Nanobody changes against a Rhizobiaceae DUF982 domain-containing protein

Target, the DUF982 domain-containing protein (possibly one domain of it): MLINTWSRPVQIELGPSGSRSVNGPFEAMIYLTDLWPNRSGLHFIRARNACKAAVAGRKNPEDARSEFLAAAKEIQDATR

Starting nanobody (VHH): EVQLVESGGGLVQPGGSLRLSCAASGRTDSIIYMAWYRQAPGKGRELVAGIFGKTITNYADSVKGRFTISRDNAKNTLYLQMNSLRPEDTAVYYCVAAKSVYSSGGIIRESEIDYWGQGTLVTVSS

In silico complex, binder last:
């Protein structure tokens, strides 16, 4: 089982609690699976797949981080 | 802050069933993990079942197939359905919550828990 924390957390803006720090692909997968506001974006789909692969040890966690950053930006761009 | 209040404990015979409830209040939107821990007399606390987000669950091997964790997000309530109870299930059961998950593979350490309920006693005795 790979270590599943990122060298630098990703900050995301969800719900009334404001900014949240996401520390790795497992935590990201929780957000993408159950807590994401828009499940139809291209970057959402890529991030979900990348984070699932990283959790399973099939993908470098830092590559999954890059995909998750794109998904986080996707929801920020959509909310204006 | 988050407050957790357990209910549903009691005395039950071996083979019986109980359903525990945990009402969560406060800033619950910051919570990404909820779980049930238990502490038997003279023993340490141990994980019973946990839920990440709304749907991702895990269970201790000793309760698999007998206990079911679930969550009603509309009511901010966590449940533990306990079936086929055994005397070794006797413990104080704690509802817990966490804002972050650092561990991989769904293994959460007690040190990662941010909030603890007061506990509810379950006694399984003939």
């Amino acid at each position: 089982m790979l270590i599943n924390t990122w060298s630098r957390p990703v900050q995301i803006e969800l719900g009334p609690s404001g900014s949240r720090s996401v520390n790795g692909p497992f935590e990201a997968m929780i957000y993408l699976t159950d807590l994401w506001p828009n499940r139809s974006g291209l970057h959402f789909i890529r991030a979900r797949n990348a984070c699932k692969a990283a959790v399973a040890g099939r993908k470098n966690p830092e590559d999954a981080r890059s995909e998750f950053l794109a998904a986080a930006k996707e929801i920020q761009d959509a909310t204006r | 802050e988050v407050q957790l209040v357990e209910s549903g404990g009691g005395l039950v015979q071996p083979g019986g069933s109980l359903r525990l409830s945990c009402a969560a209040s406060g800033r619950t939107d910051s919570i990404i993990y909820m779980a049930w821990y238990r502490q038997a007399p003279g023993k340490g606390r141990e994980l019973v079942a946990g839920i990440f987000g709304k749907t991702i669950t895990n269970y201790a091997d000793s309760v698999k197939g007998r206990f079911t964790i679930s969550r009603d997000n509309a009511k901010n309530t966590l449940y533990l359905q306990m079936n086929s109870l055994r005397p070794e299930d006797t413990a104080v059961y704690y509802c817990v919550a966490a804002k972050s998950v650092y561990s991989s593979g769904g293994i959460i350490r007690e040190s990662e828990i941010d909030y603890w309920g007061q506990g509810t006693l379950v006694t399984v005795s003939s």

The site centered on a target helix carrying Phe26, Glu27, Ile30, Tyr31, Thr33 and Asp34. Binder Ile32 in CDR1, Phe52 and Ile56 in CDR2, and Val101 in CDR3 gathered around target Ile30, while binder Asp29 reached target Ser17 and Arg20 to one side. Numbering is sequential along each chain, with no antibody scheme. All structures and effects on binding were computational judgments, and none was measured.

The first candidate was K54Y/S100R/S104G. Binder Lys54 lay against target Asp34 and hydrogen bonded to it through the backbone. In CDR3, Ser100 only grazed target Asn23 and Glu27, and Ser104 the target's N-terminus. Predicted affinity rose sharply, and this became the working design. Tyr54 kept the Asp34 contacts and reached target Leu35. Arg100 rested on target Ser21 and formed a salt bridge with Glu27, while Gly104 stayed peripheral. Binder Val101 gained a backbone hydrogen bond to target Asn23, though it and Tyr102 lost some packing. The new charge pair and the wider aromatic contact were plausible causes, but no change was tested alone.

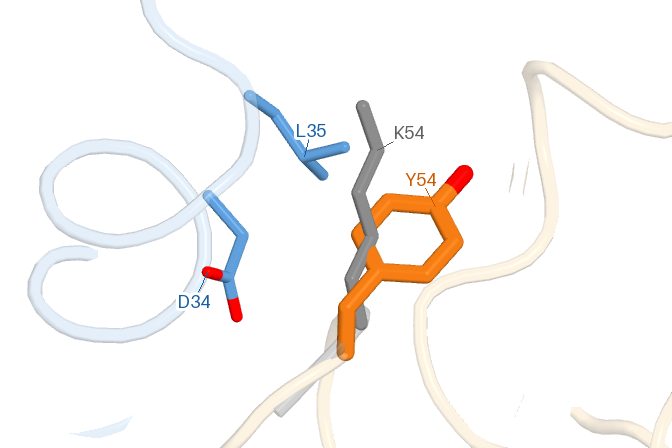
K54Y beside target Asp34 and Leu35, with the old side chain gray, the new one orange and target residues blue. Here and below, any dashes link polar atoms that lie close in one sampled model; only those that persist from model to model count as bonds in the text.

Next came G104L, at a glycine that lightly brushed target Ile3, Asn4, Thr5 and Phe26. The candidate scored below the working design and was dropped. Leu104 packed against target Asn4, and other contacts appeared, including binder Val101 on target Ile30. These gains did not explain the decline; perhaps the loop needed glycine's small size or backbone freedom.

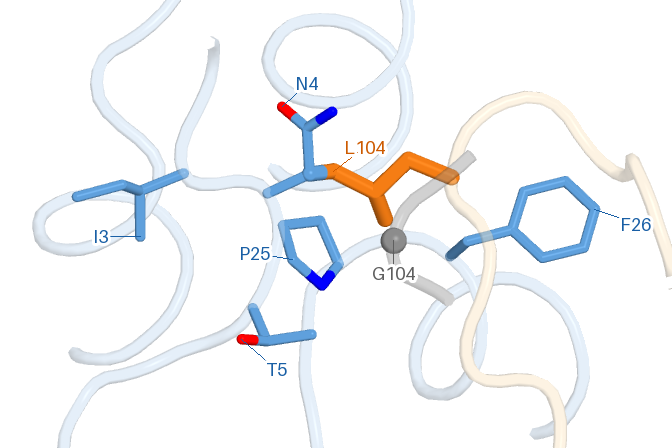
G104L with target Ile3, Asn4, Thr5, Pro25 and Phe26.

G106K replaced another CDR3 glycine, one just within reach of target Phe26. The ranking was essentially unchanged, and the glycine stayed. Lys106 lay against Phe26 and binder Val101 against target Glu27, but the added contact apparently offered little net benefit.

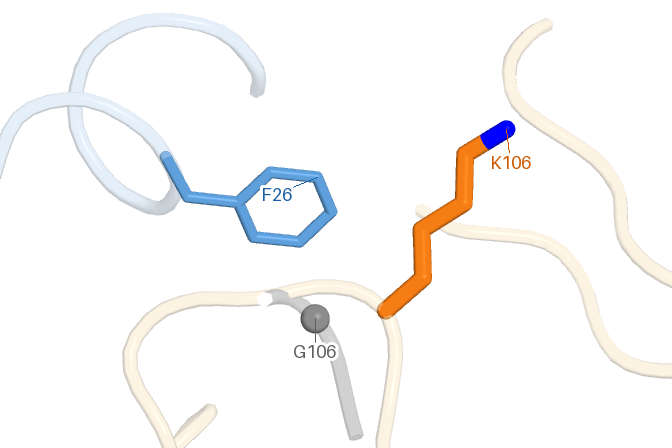
G106K next to target Phe26.

F52V/G53I/R100A altered two loops. Binder Phe52 had packed against target Phe26 and Ile30, Gly53 had skimmed target Ile30 and Asp34, and Arg100 had paired with target Glu27. This candidate ranked far lower and was discarded. It could not be placed reliably on the target, so its contacts were unknown. Loss of the ring, crowding at position 53 and loss of the salt bridge were all possible causes.

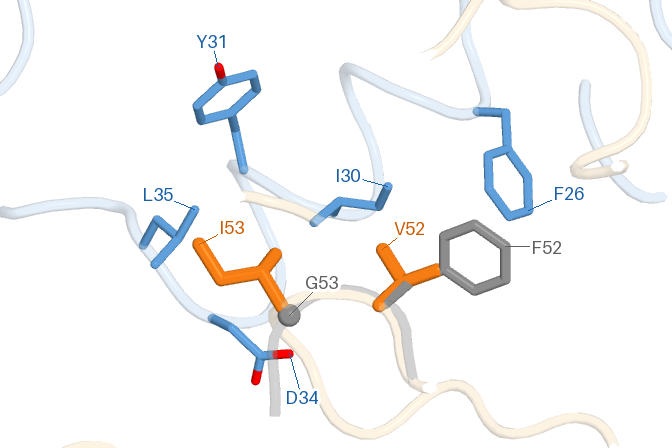
F52V/G53I laid onto the earlier design's pose, with target Phe26, Ile30, Tyr31, Asp34 and Leu35.

In CDR1, D29F replaced an aspartate that touched target Pro16, hydrogen bonded to Ser17 and Arg20, and formed a salt bridge with that arginine. Predicted affinity fell, so Asp29 was retained. Phe29 merely leaned on Arg20, and binder Arg100 lost its packing with target Ser21. A ring can lie against arginine, but here that probably could not repay the lost charge pairing and hydrogen bonds.

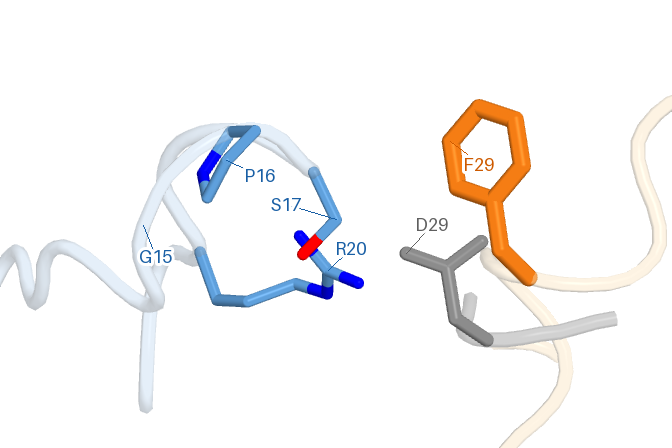
D29F with target Gly15, Pro16, Ser17 and Arg20.

S30R/T55S followed. Binder Ser30 had made only faint contact with target Ser17 and Arg20, while Thr55 had packed against target Asp34 and hydrogen bonded to it through backbone and side chain. The pair scored above the working design and took its place. Arg30 hydrogen bonded to the target backbone at Ser17 and Ser19 and lay along Arg20, despite their like charges. Ser55 kept the bonds to Asp34 without the packing. Binder Asp29 lost its contact with target Pro16 and its bond to the Ser17 backbone. Arginine's reach to backbone carbonyls may have outweighed those losses, though its effect was not separated from that of T55S.

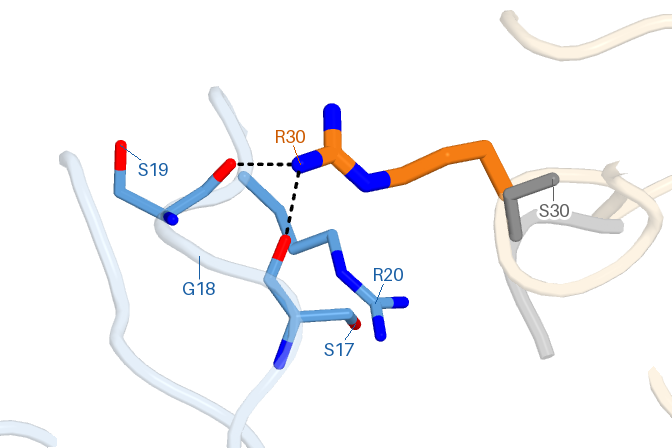
S30R with target Ser17, Gly18, Ser19 and Arg20.

In S55A/R100Y, the outgoing serine had hydrogen bonded to target Asp34, and the arginine had lain across target Ser21 and Glu27, pairing with the latter. Predicted affinity fell steeply, and neither change was kept. No dependable binding geometry emerged. Alanine has no hydroxyl and tyrosine no positive charge, so the binder may have lost its hold on both acidic residues at once.

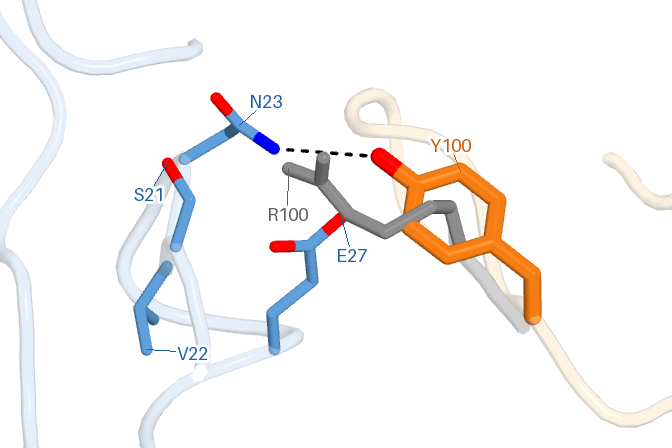
R100Y with target Ser21, Val22, Asn23 and Glu27.

The next candidate was F52I/R100N/Y102T. Binder Phe52 had covered target Phe26 and Ile30, Arg100 had bridged to target Glu27, and Tyr102 had grazed target Thr5 and Asn23. It scored far below the working design and was set aside. Its placement was too uncertain to assign contacts. A branched side chain may have substituted poorly for the flat ring, and short, neutral asparagine could not supply a salt bridge.

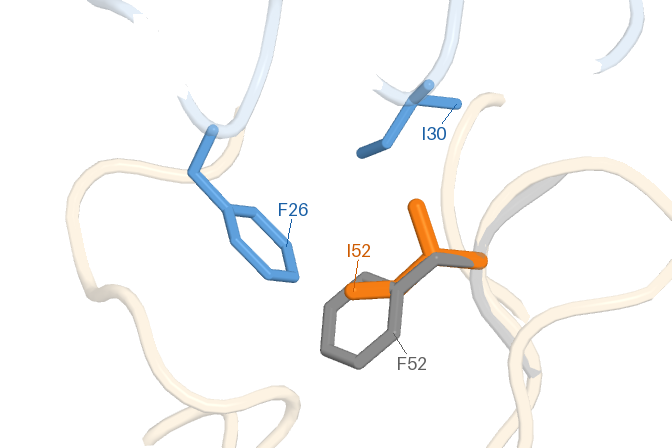
F52I laid onto the earlier design's pose, with target Phe26 and Ile30.

S55N/R100Y/G105I changed the serine bonded to target Asp34, the arginine paired with target Glu27, and a glycine at the fringe of target Phe26. It ranked much lower, leaving the working design in place. Again there was no trustworthy model of the complex. Every candidate that swapped Arg100 for a neutral residue had shared this result, which pointed to the charge, although each carried other changes too.

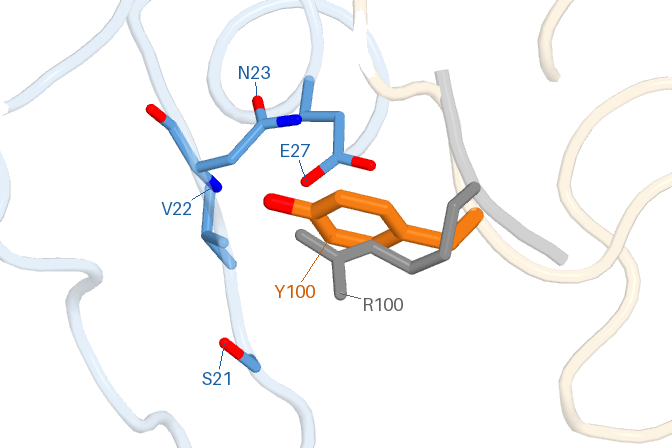
R100Y laid onto the earlier design's pose, with target Ser21, Val22, Asn23 and Glu27.

Then came S55N/I56L/G104D. Binder Ser55 had bonded to target Asp34, Ile56 had rested on target Ile30 and Thr33, and Gly104 had skirted target Asn4, Thr5 and Phe26. A large fall in predicted affinity ruled the set out. Asn55 preserved the hydrogen bonds to Asp34, Leu56 shifted to Phe26, and Asp104 met Asn4. Binder Val101 also gained contact with target Ile30. The displaced packing at position 56 and the loss of glycine at 104 seemed the likelier costs.

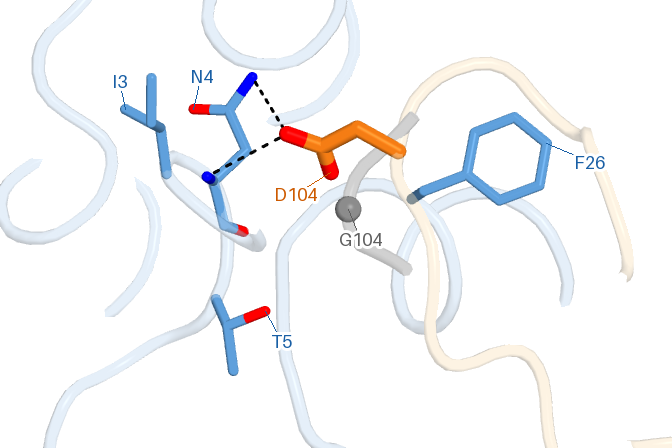
G104D with target Ile3, Asn4, Thr5 and Phe26.

G105N was tried alone, at a CDR3 glycine that scarcely reached target Phe26. The candidate ranked higher and became the working design. Asn105 had the same marginal contact with Phe26, so the contacts did not account for the gain.

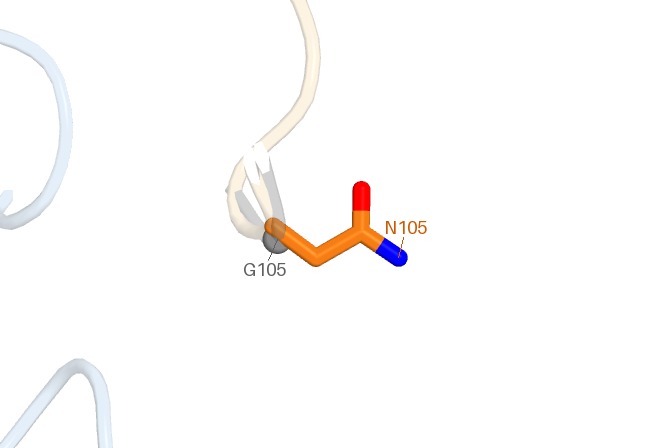
G105N, with no target residue close enough to be drawn.

F52I/V101K/S103W was built on that design. Binder Phe52 and Val101 had both packed against target Phe26 and Ile30, and the valine's backbone had bonded to target Asn23 and Glu27. Binder Ser103 had lightly touched target Thr5 and Phe26. The candidate scored far below the working design and was not pursued. No reliable arrangement on the target was found. Putting a charge on the hydrophobic patch while removing its aromatic partner was a likely problem, and the bulky tryptophan may have added to it.

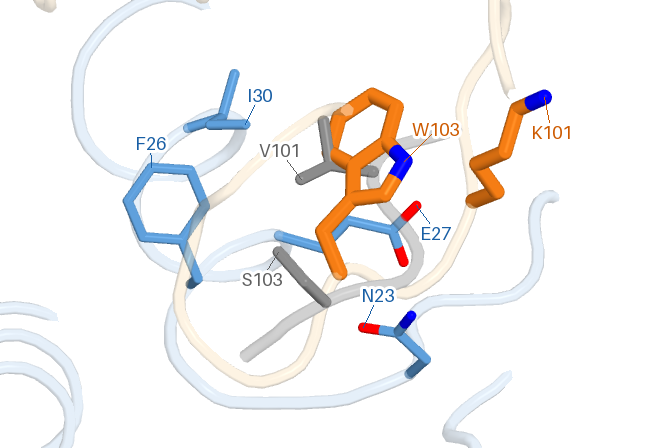
V101K/S103W laid onto the earlier design's pose, with target Asn23, Phe26, Glu27 and Ile30.

N58K changed a CDR2 asparagine that had no consistent contact with the target. Predicted affinity held about level, and Asn58 remained. The lysine found no lasting partner either, as expected for a position outside the interface.

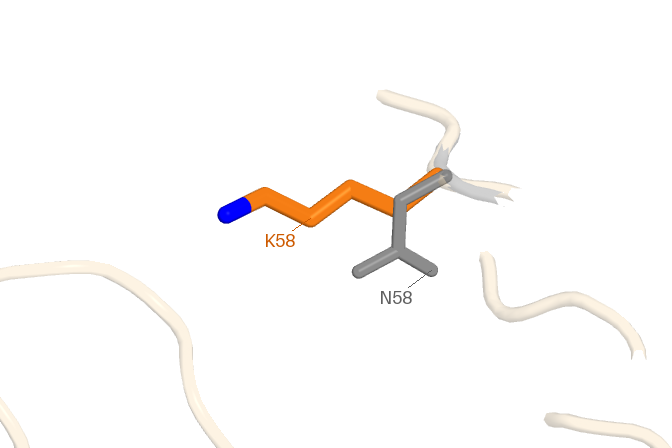
N58K, with no target residue near enough to be shown.

R27S/F52K replaced binder Arg27, which had no regular target partner, and Phe52, which sat on target Phe26 and Ile30. The pair ranked far lower and was rejected. The complex could not be modelled with confidence. Since Arg27 had contributed no stable contact, suspicion fell mainly on the lysine, whose charge would suit that nonpolar surface poorly.

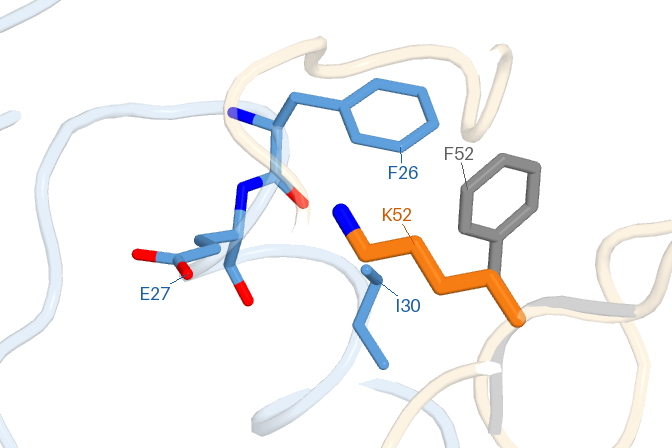
F52K laid onto the earlier design's pose, with target Phe26, Glu27 and Ile30.

I32V/S55Y/N105S involved all three loops. Binder Ile32 had nestled against target Glu27, Ile30 and Tyr31, Ser55 had bonded to target Asp34, and Asn105 had brushed target Phe26. Predicted affinity fell by a wide margin, and the working design stood. Val32 no longer reached Glu27, Tyr55 touched Asp34 without hydrogen bonding, and Ser105 remained peripheral. Binder Tyr54 lost target Leu35, and binder Ile56 lost target Ile30 and Thr33. This suggested that the large tyrosine at 55 had pushed CDR2 out of position, though the other changes may also have cost something.

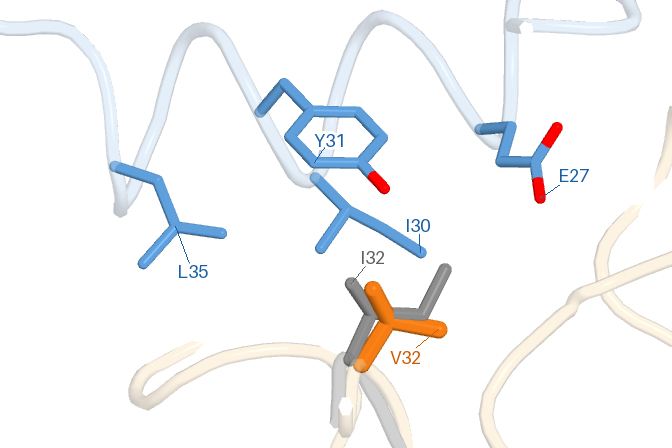
I32V with target Glu27, Ile30, Tyr31 and Leu35.

G104K put lysine in place of the glycine that skimmed target Asn4, Thr5 and Phe26. It scored below the working design and was not adopted. Lys104 settled against Asn4 and binder Arg100 gained a bond to the target Ser21 backbone, but binder Tyr102 lost a backbone hydrogen bond to target Asn23. With both leucine and lysine disfavored, a loop preference for glycine seemed more likely than a problem of charge.

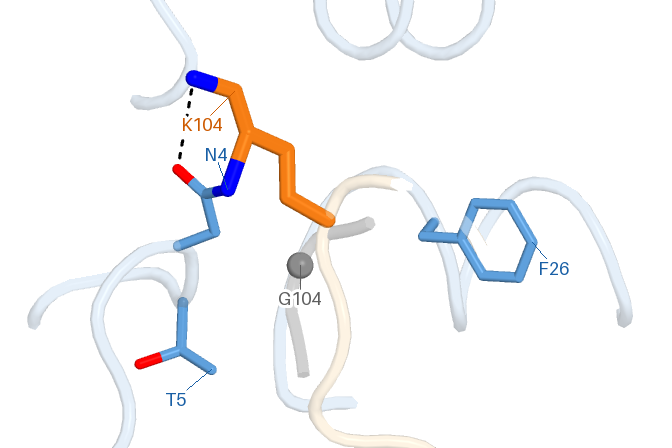
G104K with target Asn4, Thr5 and Phe26.

F52M/R100K exchanged the ring on target Phe26 and Ile30 and the arginine on target Ser21 and Glu27. The candidate ranked much lower, so both earlier residues stayed. Met52 touched the same partners, and Lys100 kept the salt bridge and bonded to the Ser21 backbone, while binder Tyr102 lost its bond to target Asn23. Hydrophobicity and charge alone were apparently insufficient. The flat shape of the phenyl ring, the guanidinium group or both may have mattered.

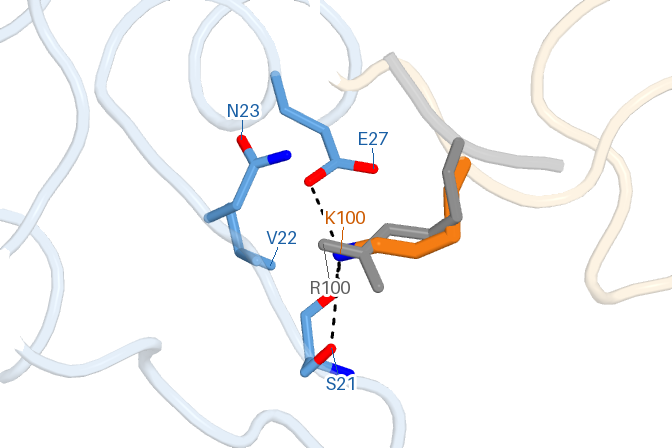
R100K with target Ser21, Val22, Asn23 and Glu27.

G53Y/G104Q gave side chains to two binder glycines, the first in glancing contact with target Ile30 and Asp34, the second with target Asn4, Thr5 and Phe26. Predicted affinity fell heavily, and the glycines were kept. Tyr53 packed against target Ile30, Tyr31, Asp34 and Leu35. Gln104 met target Asn4, Gly24, Pro25 and Phe26 and bonded to the backbone of Phe26 and Glu27. Meanwhile binder Ile32, Tyr54 and Arg100 lost their packing on target Glu27, Leu35 and Ser21, respectively. The added bulk probably made its contacts at the expense of the existing fit.

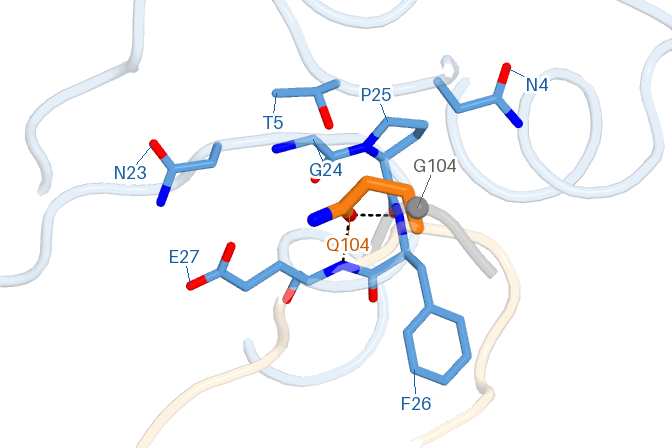
G104Q with target Asn4, Thr5, Asn23, Gly24, Pro25, Phe26 and Glu27.

The best design overall carried S30R/K54Y/T55S/S100R/S104G/G105N. It ranked far higher than the starting nanobody, and its interface was predicted with confidence.

Final sequence: EVQLVESGGGLVQPGGSLRLSCAASGRTDRIIYMAWYRQAPGKGRELVAGIFGYSITNYADSVKGRFTISRDNAKNTLYLQMNSLRPEDTAVYYCVAAKRVYSGNGIIRESEIDYWGQGTLVTVSS

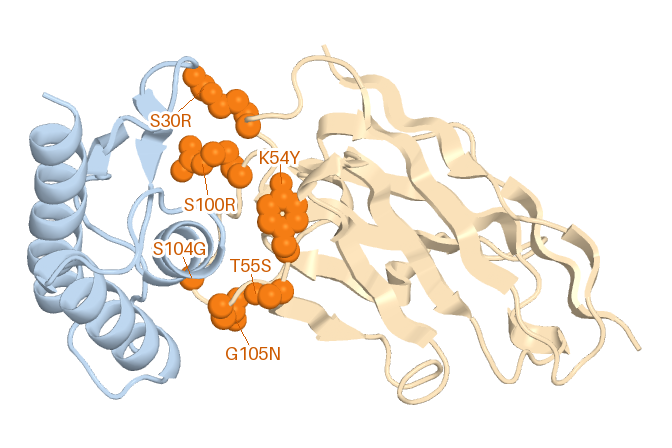
The whole final complex, with the target pale blue, the binder pale orange and side chains that differ from the start as orange spheres.

Against this target, the predictions favored a hydrophobic center with polar contacts on either side. Binder Ile32, Phe52, Ile56 and Val101 covered the helix face around target Phe26 and Ile30, with an aromatic ring at 52 and branched aliphatic side chains around it. On one side, the favored binder had arginine at 100 for target Glu27, aspartate at 29 for target Ser17 and Arg20, and a long hydrogen bond donor, Arg30, for the nearby target backbone. On the other, Tyr54 reached target Leu35 and a small hydroxyl residue at 55 bonded to target Asp34. Glycine was preferred at binder position 104 and asparagine at 105, for reasons the contacts left open.

The predictions argued against trading the binder's Asp29 for an aromatic residue or enlarging Gly104. They also disfavored replacing Phe52 or Arg100, even with similar residues, placing lysine on the hydrophobic patch, and adding bulk at 53 or 55, though that evidence came from combined changes. Extra contacts alone were a poor guide to predicted affinity, especially when they displaced existing ones.